Designing a minibinder for ribosome-binding factor A

The target is ribosome-binding factor A from Sphingobacteriales, a bacterial protein that helps the small ribosomal subunit mature.

Target sequence: MESKRQAKFSRQIQKDLSEIFMREGQSLTGLKFIGVSGVRSSPDLGYVKAYLTFLNEKDPQKAVNLVRQYNKEIRTMLAAKIRHSVKKIPELEFFYDDTMDFVEKMDKLFDGLDIKQEGETKDHPEDYKD

The site spans a helix from Thr99 to Asp111, its flanking loops, and nearby strands carrying Arg40, Lys49 and Tyr51. A helical binder of 92 residues lies across it.

Starting binder: MSKFRKAMKRMARAFRKERGPFKNKDKLRLIRAAYRALVEEALGDEDPEERRELFQEAFDEVSSALEAIAEMPDKKERRAGLEELLDILGLQ

Predicted complex (target, then binder):
Amino acid sequence: MESKRQAKFSRQIQKDLSEIFMREGQSLTGLKFIGVSGVRSSPDLGYVKAYLTFLNEKDPQKAVNLVRQYNKEIRTMLAAKIRHSVKKIPELEFFYDDTMDFVEKMDKLFDGLDIKQEGETKDHPEDYKD
Amino acid sequence: MSKFRKAMKRMARAFRKERGPFKNKDKLRLIRAAYRALVEEALGDEDPEERRELFQEAFDEVSSALEAIAEMPDKKERRAGLEELLDILGLQ
Repeated sequence: MESKRQAKFSRQIQKDLSEIFMREGQSLTGLKFIGVSGVRSSPDLGYVKAYLTFLNEKDPQKAVNLVRQYNKEIRTMLAAKIRHSVKKIPELEFFYDDTMDFVEKMDKLFDGLDIKQEGETKDHPEDYKD
Repeated sequence: MSKFRKAMKRMARAFRKERGPFKNKDKLRLIRAAYRALVEEALGDEDPEERRELFQEAFDEVSSALEAIAEMPDKKERRAGLEELLDILGLQ
């Protein structure tokens, strides 16, 4: 759980990182879209976890690893935005936010699920796929 | 928690107050809506790691229950299982 000071800092860093990825993300990484769904900061504000979302990425962990390769460049861009507002520029670590994957998995479960009502049967061969 | 639980409880009560029998497809739609409401409410949580843990636990419990219900041979048991799952979703 973050303090109020941490939460304010995290919200500002989330906004700043989102702007950086909006402007520079594709040219830097080749990824078409990088969203920042959440940020958590350490109590001394020297370390930040950023949780990322992507569009149309079949392997989101590979996409996170691409972003991680440019950590120094991203941190430099962040520094340019916040240097006058902070005592030190935080170290950054990036993670994949898989929250929507759980929604999609459940939606697929419901789409494939057939719980027969009273009076219905499961004995009809055409209802089964081989 | 309490906002999620209140919303789920209201949906479960509305479901039980219906006079006509709901088909299992309608119960499934309500369970799906309840799960989506749980996820959407939890997206307002500022702690991404706690949010992720909640979603994983909810997914595991709901998916296991639905798969077990689908395999029940007794039609009355399948109906009762879906109704119980709706109740649990409203009371977690």

Every structure and binding effect here is computed rather than measured. Replacements are always in the binder, and each mutant is compared with the parent, the best design so far.

1. Binder Leu28 rests on target Phe110, Leu113 and Ile115, while Lys75 touches target Glu118. Is p.Leu28Arg with p.Lys75Arg a gain or a loss for binding? Prediction: seemingly a loss, with no reliable placement on the target. Charge in a hydrophobic patch is a plausible cause, though neither replacement is tested alone.

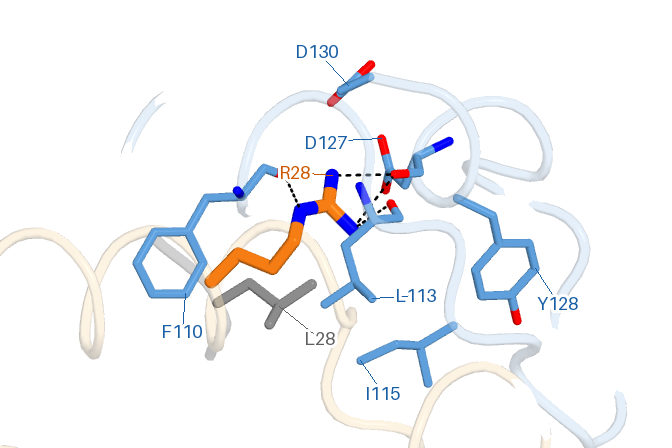
The p.Leu28Arg replacement by target Phe110, Leu113 and Ile115, with the old side chain gray, the new one orange and target residues blue. Dashes in these pictures mark polar contacts in a single prediction; the text follows the consensus of the predictions, so the two can differ.

2. Binder Glu49 pairs with target Lys49 and hydrogen-bonds to target Tyr51; Phe59 lies against target Phe102, Lys105 and Met106. Does p.Glu49Asp with p.Phe59Ile enhance affinity? Prediction: no, it is diminished, and the docking is uncertain. Either shorter side chain might fail to reach its partners.

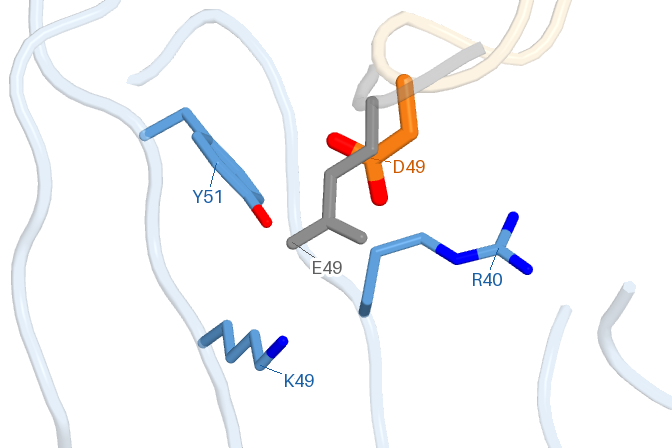
The p.Glu49Asp replacement, overlaid on the parent's pose, by target Arg40, Lys49 and Tyr51.

3. Binder Glu46, in a loop, forms a salt bridge with target Arg11. Would you expect p.Glu46Gly to help engagement? Prediction: no, engagement seems unaffected. Glycine makes no lasting contact and neighbouring packing rearranges, suggesting that this peripheral bridge is dispensable.

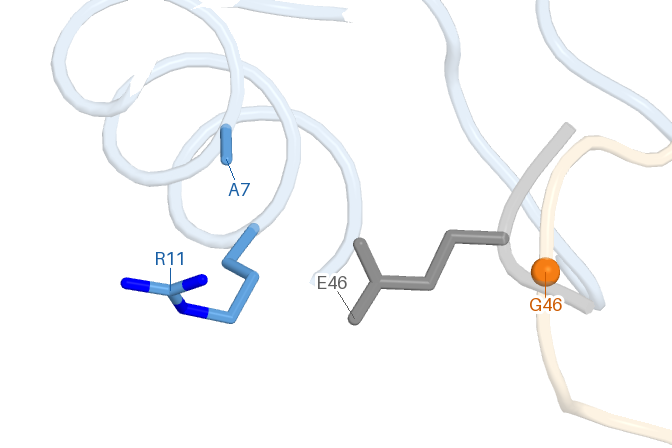
The p.Glu46Gly replacement near target Ala7 and Arg11.

4. Binder Arg51 pairs with target Asp97, and Ser63 grazes target Met106 and Leu109. Do p.Arg51His and p.Ser63Ala together bring a gain or a loss? Prediction: seemingly a loss, without a trustworthy pose. Histidine, shorter and mostly neutral, probably cannot keep the salt bridge, but the alanine may also contribute.

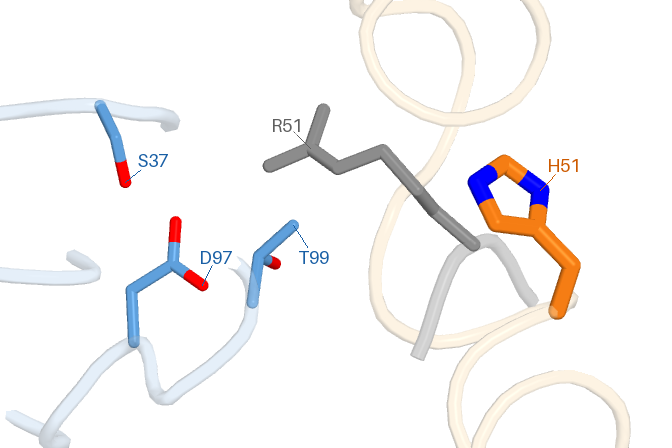
The p.Arg51His replacement, overlaid on the parent's pose, by target Ser37, Asp97 and Thr99.

5. Consider again binder Glu46 and its bridge to target Arg11. Does p.Glu46Tyr show enhanced affinity over the parent? Prediction: no, it is comparable. The tyrosine only brushes target Arg40. With glycine and a large ring both tolerated, this position appears to contribute little.

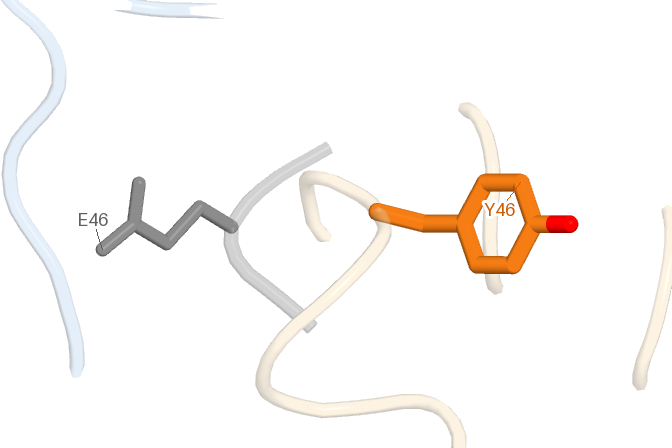
The p.Glu46Tyr replacement, with the parent overlaid on the new pose and no target residue close enough to draw.

6. Binder Lys23 touches target Gln117, and Arg52 forms a salt bridge with target Asp98. Should p.Lys23Thr with p.Arg52Tyr help engagement? Prediction: no, it should hinder it, and no dependable pose emerges. Two long, positive side chains go at once, so this mutant cannot separate their effects.

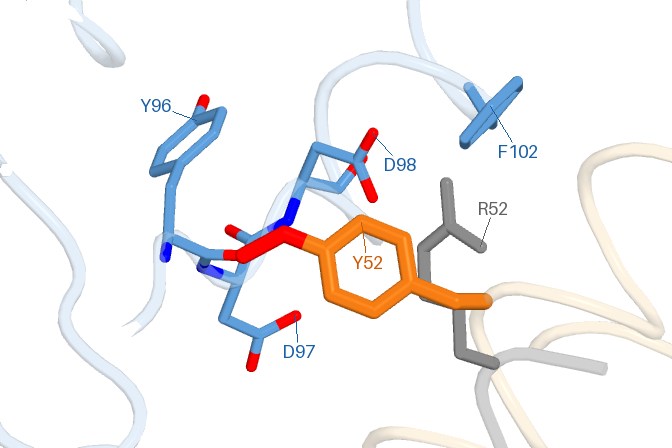
The p.Arg52Tyr replacement in the double mutant, by target Tyr96, Asp97, Asp98 and Phe102.

7. Now take p.Arg52Tyr alone, again replacing the partner of target Asp98. Gain or loss, in your view? Prediction: seemingly a loss, again with uncertain docking. Tyrosine is therefore unfavourable by itself, perhaps because its rigid ring fits poorly where the target's strands meet its helix.

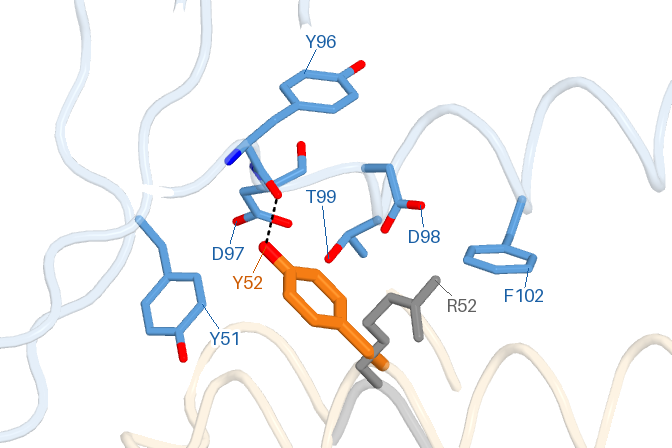
The single p.Arg52Tyr replacement by target Tyr51, Asp97 and Asp98.

8. Binder Asp47 pairs with target Arg40; Arg78 lies on target Ile115 and hydrogen-bonds to the Lys116 backbone. Does p.Asp47Glu with p.Arg78Lys enhance affinity? Prediction: no, it is comparable. The binder shifts: Glu47 touches target Arg40 and bonds to target Tyr51, while Lys78 keeps target Ile115 and bonds to the Asp114 backbone. These charge-preserving replacements seem to trade contacts evenly.

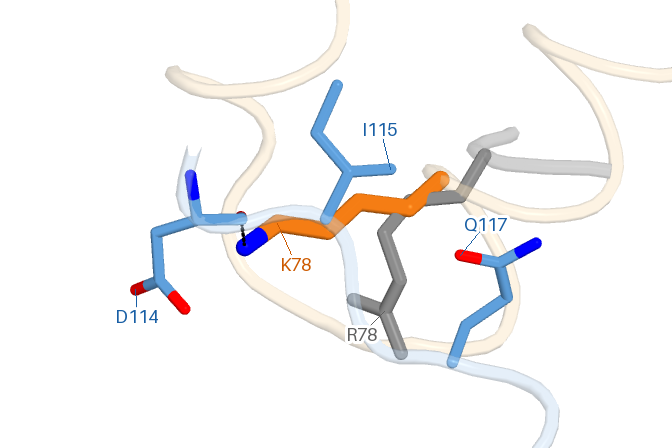
The p.Arg78Lys replacement by target Asp114, Ile115 and Gln117, with the parent overlaid on the new pose.

9. Binder Arg52 still holds its salt bridge to target Asp98. Would you expect p.Arg52Met to help engagement? Prediction: yes, it should help greatly. Met52 settles against target Tyr51 and Asp97, binder Arg51 gains contact with target Thr99, and the Glu46 bridge disappears. A flexible, nonpolar chain apparently fits where tyrosine does not, and its packing seems worth more than the charge pair. This mutant becomes the parent.

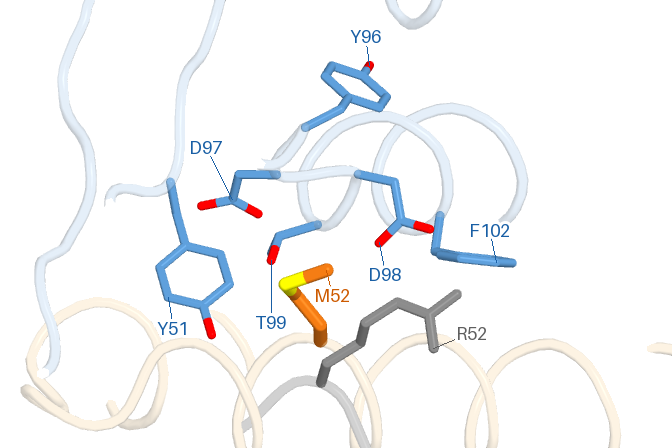
The p.Arg52Met replacement by target Tyr51, Asp97 and Asp98.

10. Binder Tyr35 lies against target Met106. Would you call p.Tyr35Val a gain or a loss? Prediction: seemingly a large loss, with no convincing pose. Valine is probably too short to cover the methionine, and its branching also suits a helix less well.

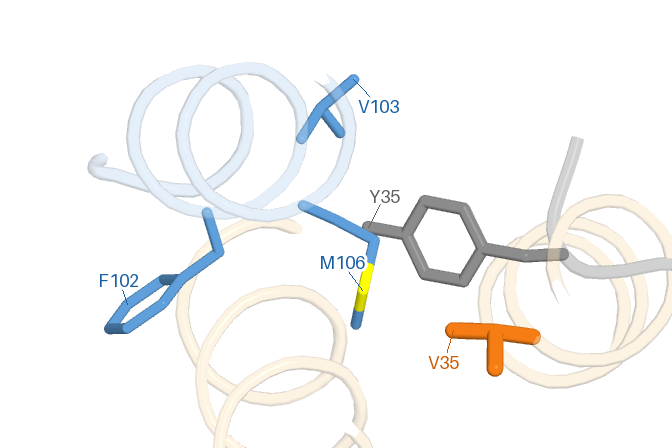
The p.Tyr35Val replacement, overlaid on the parent's pose, by target Phe102, Val103 and Met106.

11. In this parent, binder Lys23 only skims target Gln117. Does p.Lys23Ile enhance affinity? Prediction: no, it is greatly diminished. Ile23 finds no steady partner, the pose shifts, and binder Asn24 loses packing with target Ile115 and hydrogen bonds to Lys116 and Gln117. The effect may be indirect, through the shape of the binder's loop.

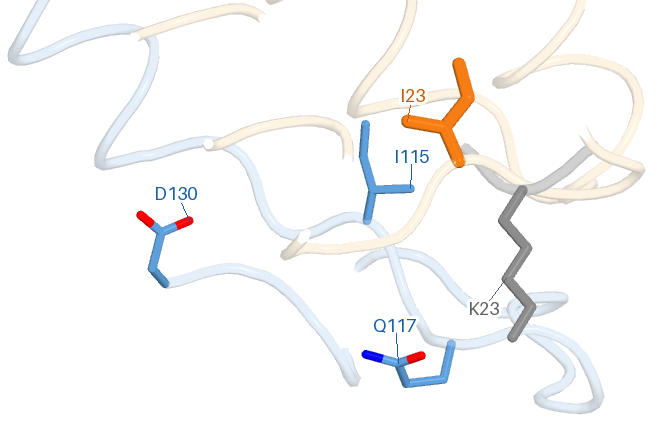
The p.Lys23Ile replacement near target Ile115, Gln117 and Asp130.

12. Binder Phe59 covers target Phe102, Lys105 and Met106, and Lys75 meets target Glu118. Should p.Phe59Ile with p.Lys75Leu help engagement? Prediction: no, it should hinder it severely, leaving the docking in doubt. Both mutants containing Ile59 fare poorly, which casts suspicion on losing the ring, although each carries another replacement.

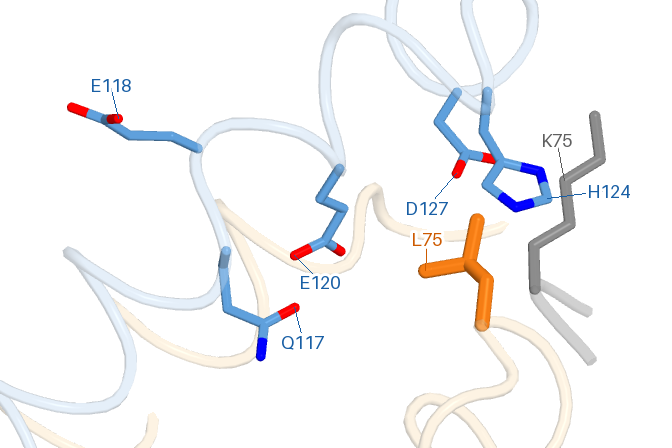
The p.Lys75Leu replacement near target Gln117, Glu118 and Glu120.

13. Binder Met52 rests on target Tyr51 and Asp97, while Ala70 scarcely reaches target Leu113 and Ile115. Is p.Met52Asn with p.Ala70Leu a gain or a loss? Prediction: seemingly a large loss, with no reliable pose. Short, polar asparagine may forfeit methionine's packing, or leucine may crowd the target's loop.

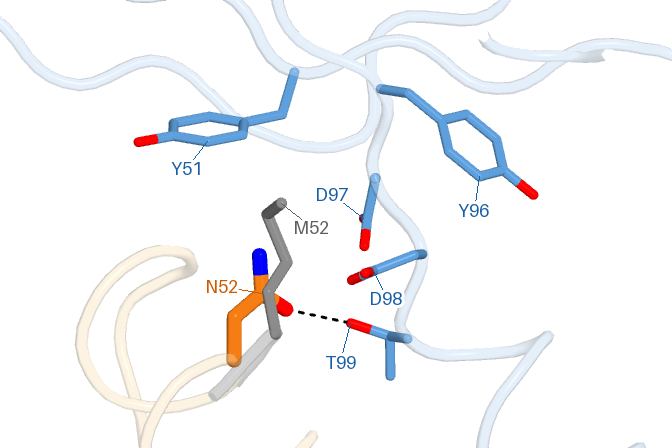
The p.Met52Asn replacement by target Tyr51, Asp97 and Asp98.

14. Binder Phe55 sits on target Thr99 and Val103. Does p.Phe55Arg show enhanced affinity? Prediction: no, it is greatly diminished. Arg55 forms salt bridges with target Asp97 and Asp98, bonds to Thr99 and touches Phe102, but binder Arg51 loses its hold on target Asp97 and Thr99. The arginines probably compete, and the new charge pairs seem a poor exchange for hydrophobic packing.

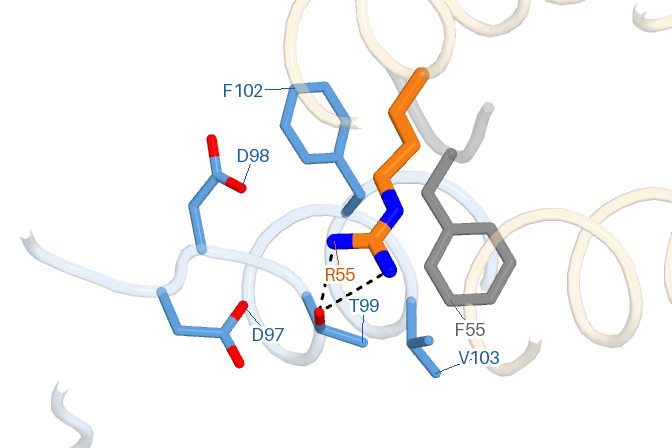
The p.Phe55Arg replacement by target Asp97, Asp98, Thr99, Phe102 and Val103.

15. Return to binder Phe59, lying on target Phe102, Lys105 and Met106. Would p.Phe59Ala alone help engagement? Prediction: no, it should hinder it severely. Ala59 still touches target Phe102 and Met106, while binder Asp60 pairs with target Lys105 and binder Ser63 meets target Met106. These additions apparently cannot replace the surface buried by the ring.

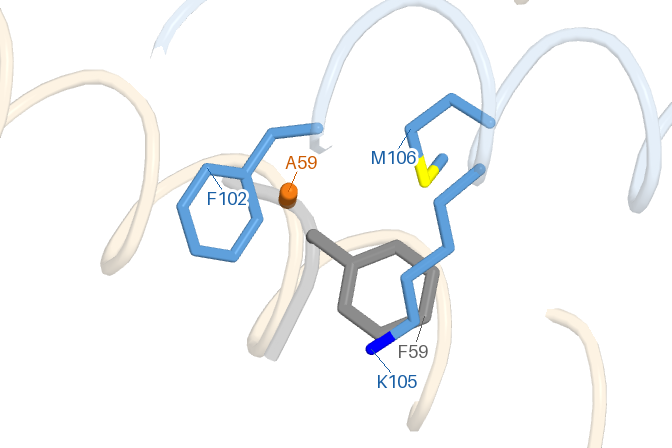
The p.Phe59Ala replacement by target Phe102, Lys105 and Met106.

16. The backbone of binder Phe22 hydrogen-bonds to target Gln117, and Arg79 grazes target Asp127. Is p.Phe22Lys with p.Arg79Lys a gain or a loss? Prediction: seemingly a gain. Lys22 just brushes target Gln117, and Lys79 has no steady partner. Elsewhere, binder Arg51 bonds to target Thr99 and binder Val62 reaches target Phe110, while binder Asn24 loses its bond to target Lys116. The contacts do not clearly explain the gain, and neither replacement can be credited alone. Both are kept.

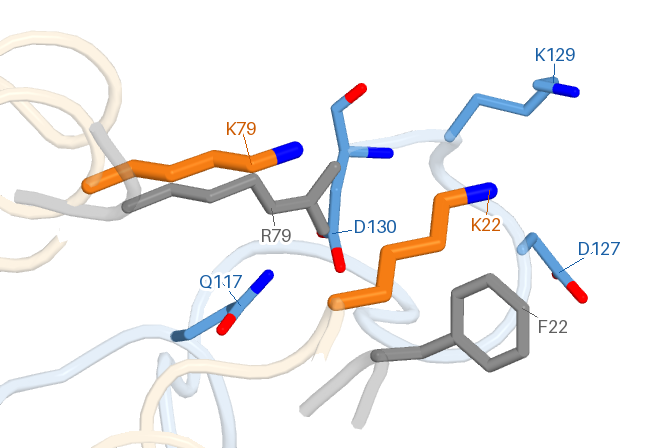
The p.Phe22Lys and p.Arg79Lys replacements near target Gln117, Asp127, Lys129 and Asp130.

Mutant 16 is the best design overall, carrying p.Phe22Lys, p.Arg52Met and p.Arg79Lys. It is predicted to bind far better than the starting design, with a confidently modelled interface.

Final binder: MSKFRKAMKRMARAFRKERGPKKNKDKLRLIRAAYRALVEEALGDEDPEERMELFQEAFDEVSSALEAIAEMPDKKERKAGLEELLDILGLQ

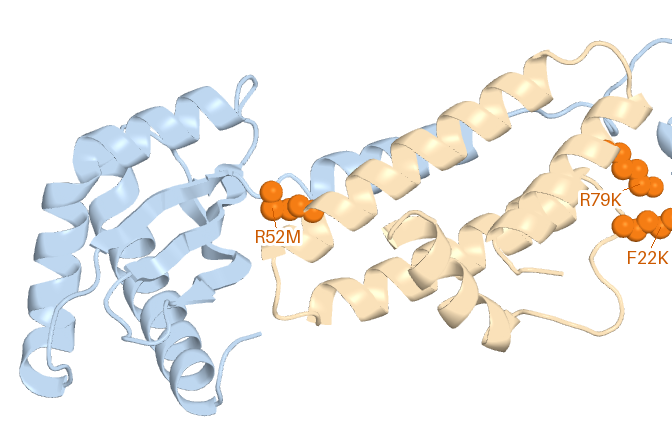
The final complex, with the target pale blue, the binder pale orange and side chains that differ from the start as orange spheres.

What does this target want? The predictions favor large hydrophobic side chains along its helix: binder Phe55 on target Thr99 and Val103, and binder Tyr35 and Phe59 around target Met106. They favor flexible, nonpolar Met52 against target Tyr51 and Asp97. Binder Leu28 covers target Phe110, Leu113 and Ile115, though its support comes only from a double mutant.

Charged partners border this core in the model: binder Glu49 with target Lys49, binder Arg51 with target Asp97, and binder Arg32 and Arg36 with target Asp107, none tested singly. Binder position 46 appears tolerant. The predictions argue against shrinking the rings at 35 and 59, or placing tyrosine at 52, isoleucine at 23 or arginine at 55. At both 52 and 55, they favor well-fitted nonpolar packing over a salt bridge.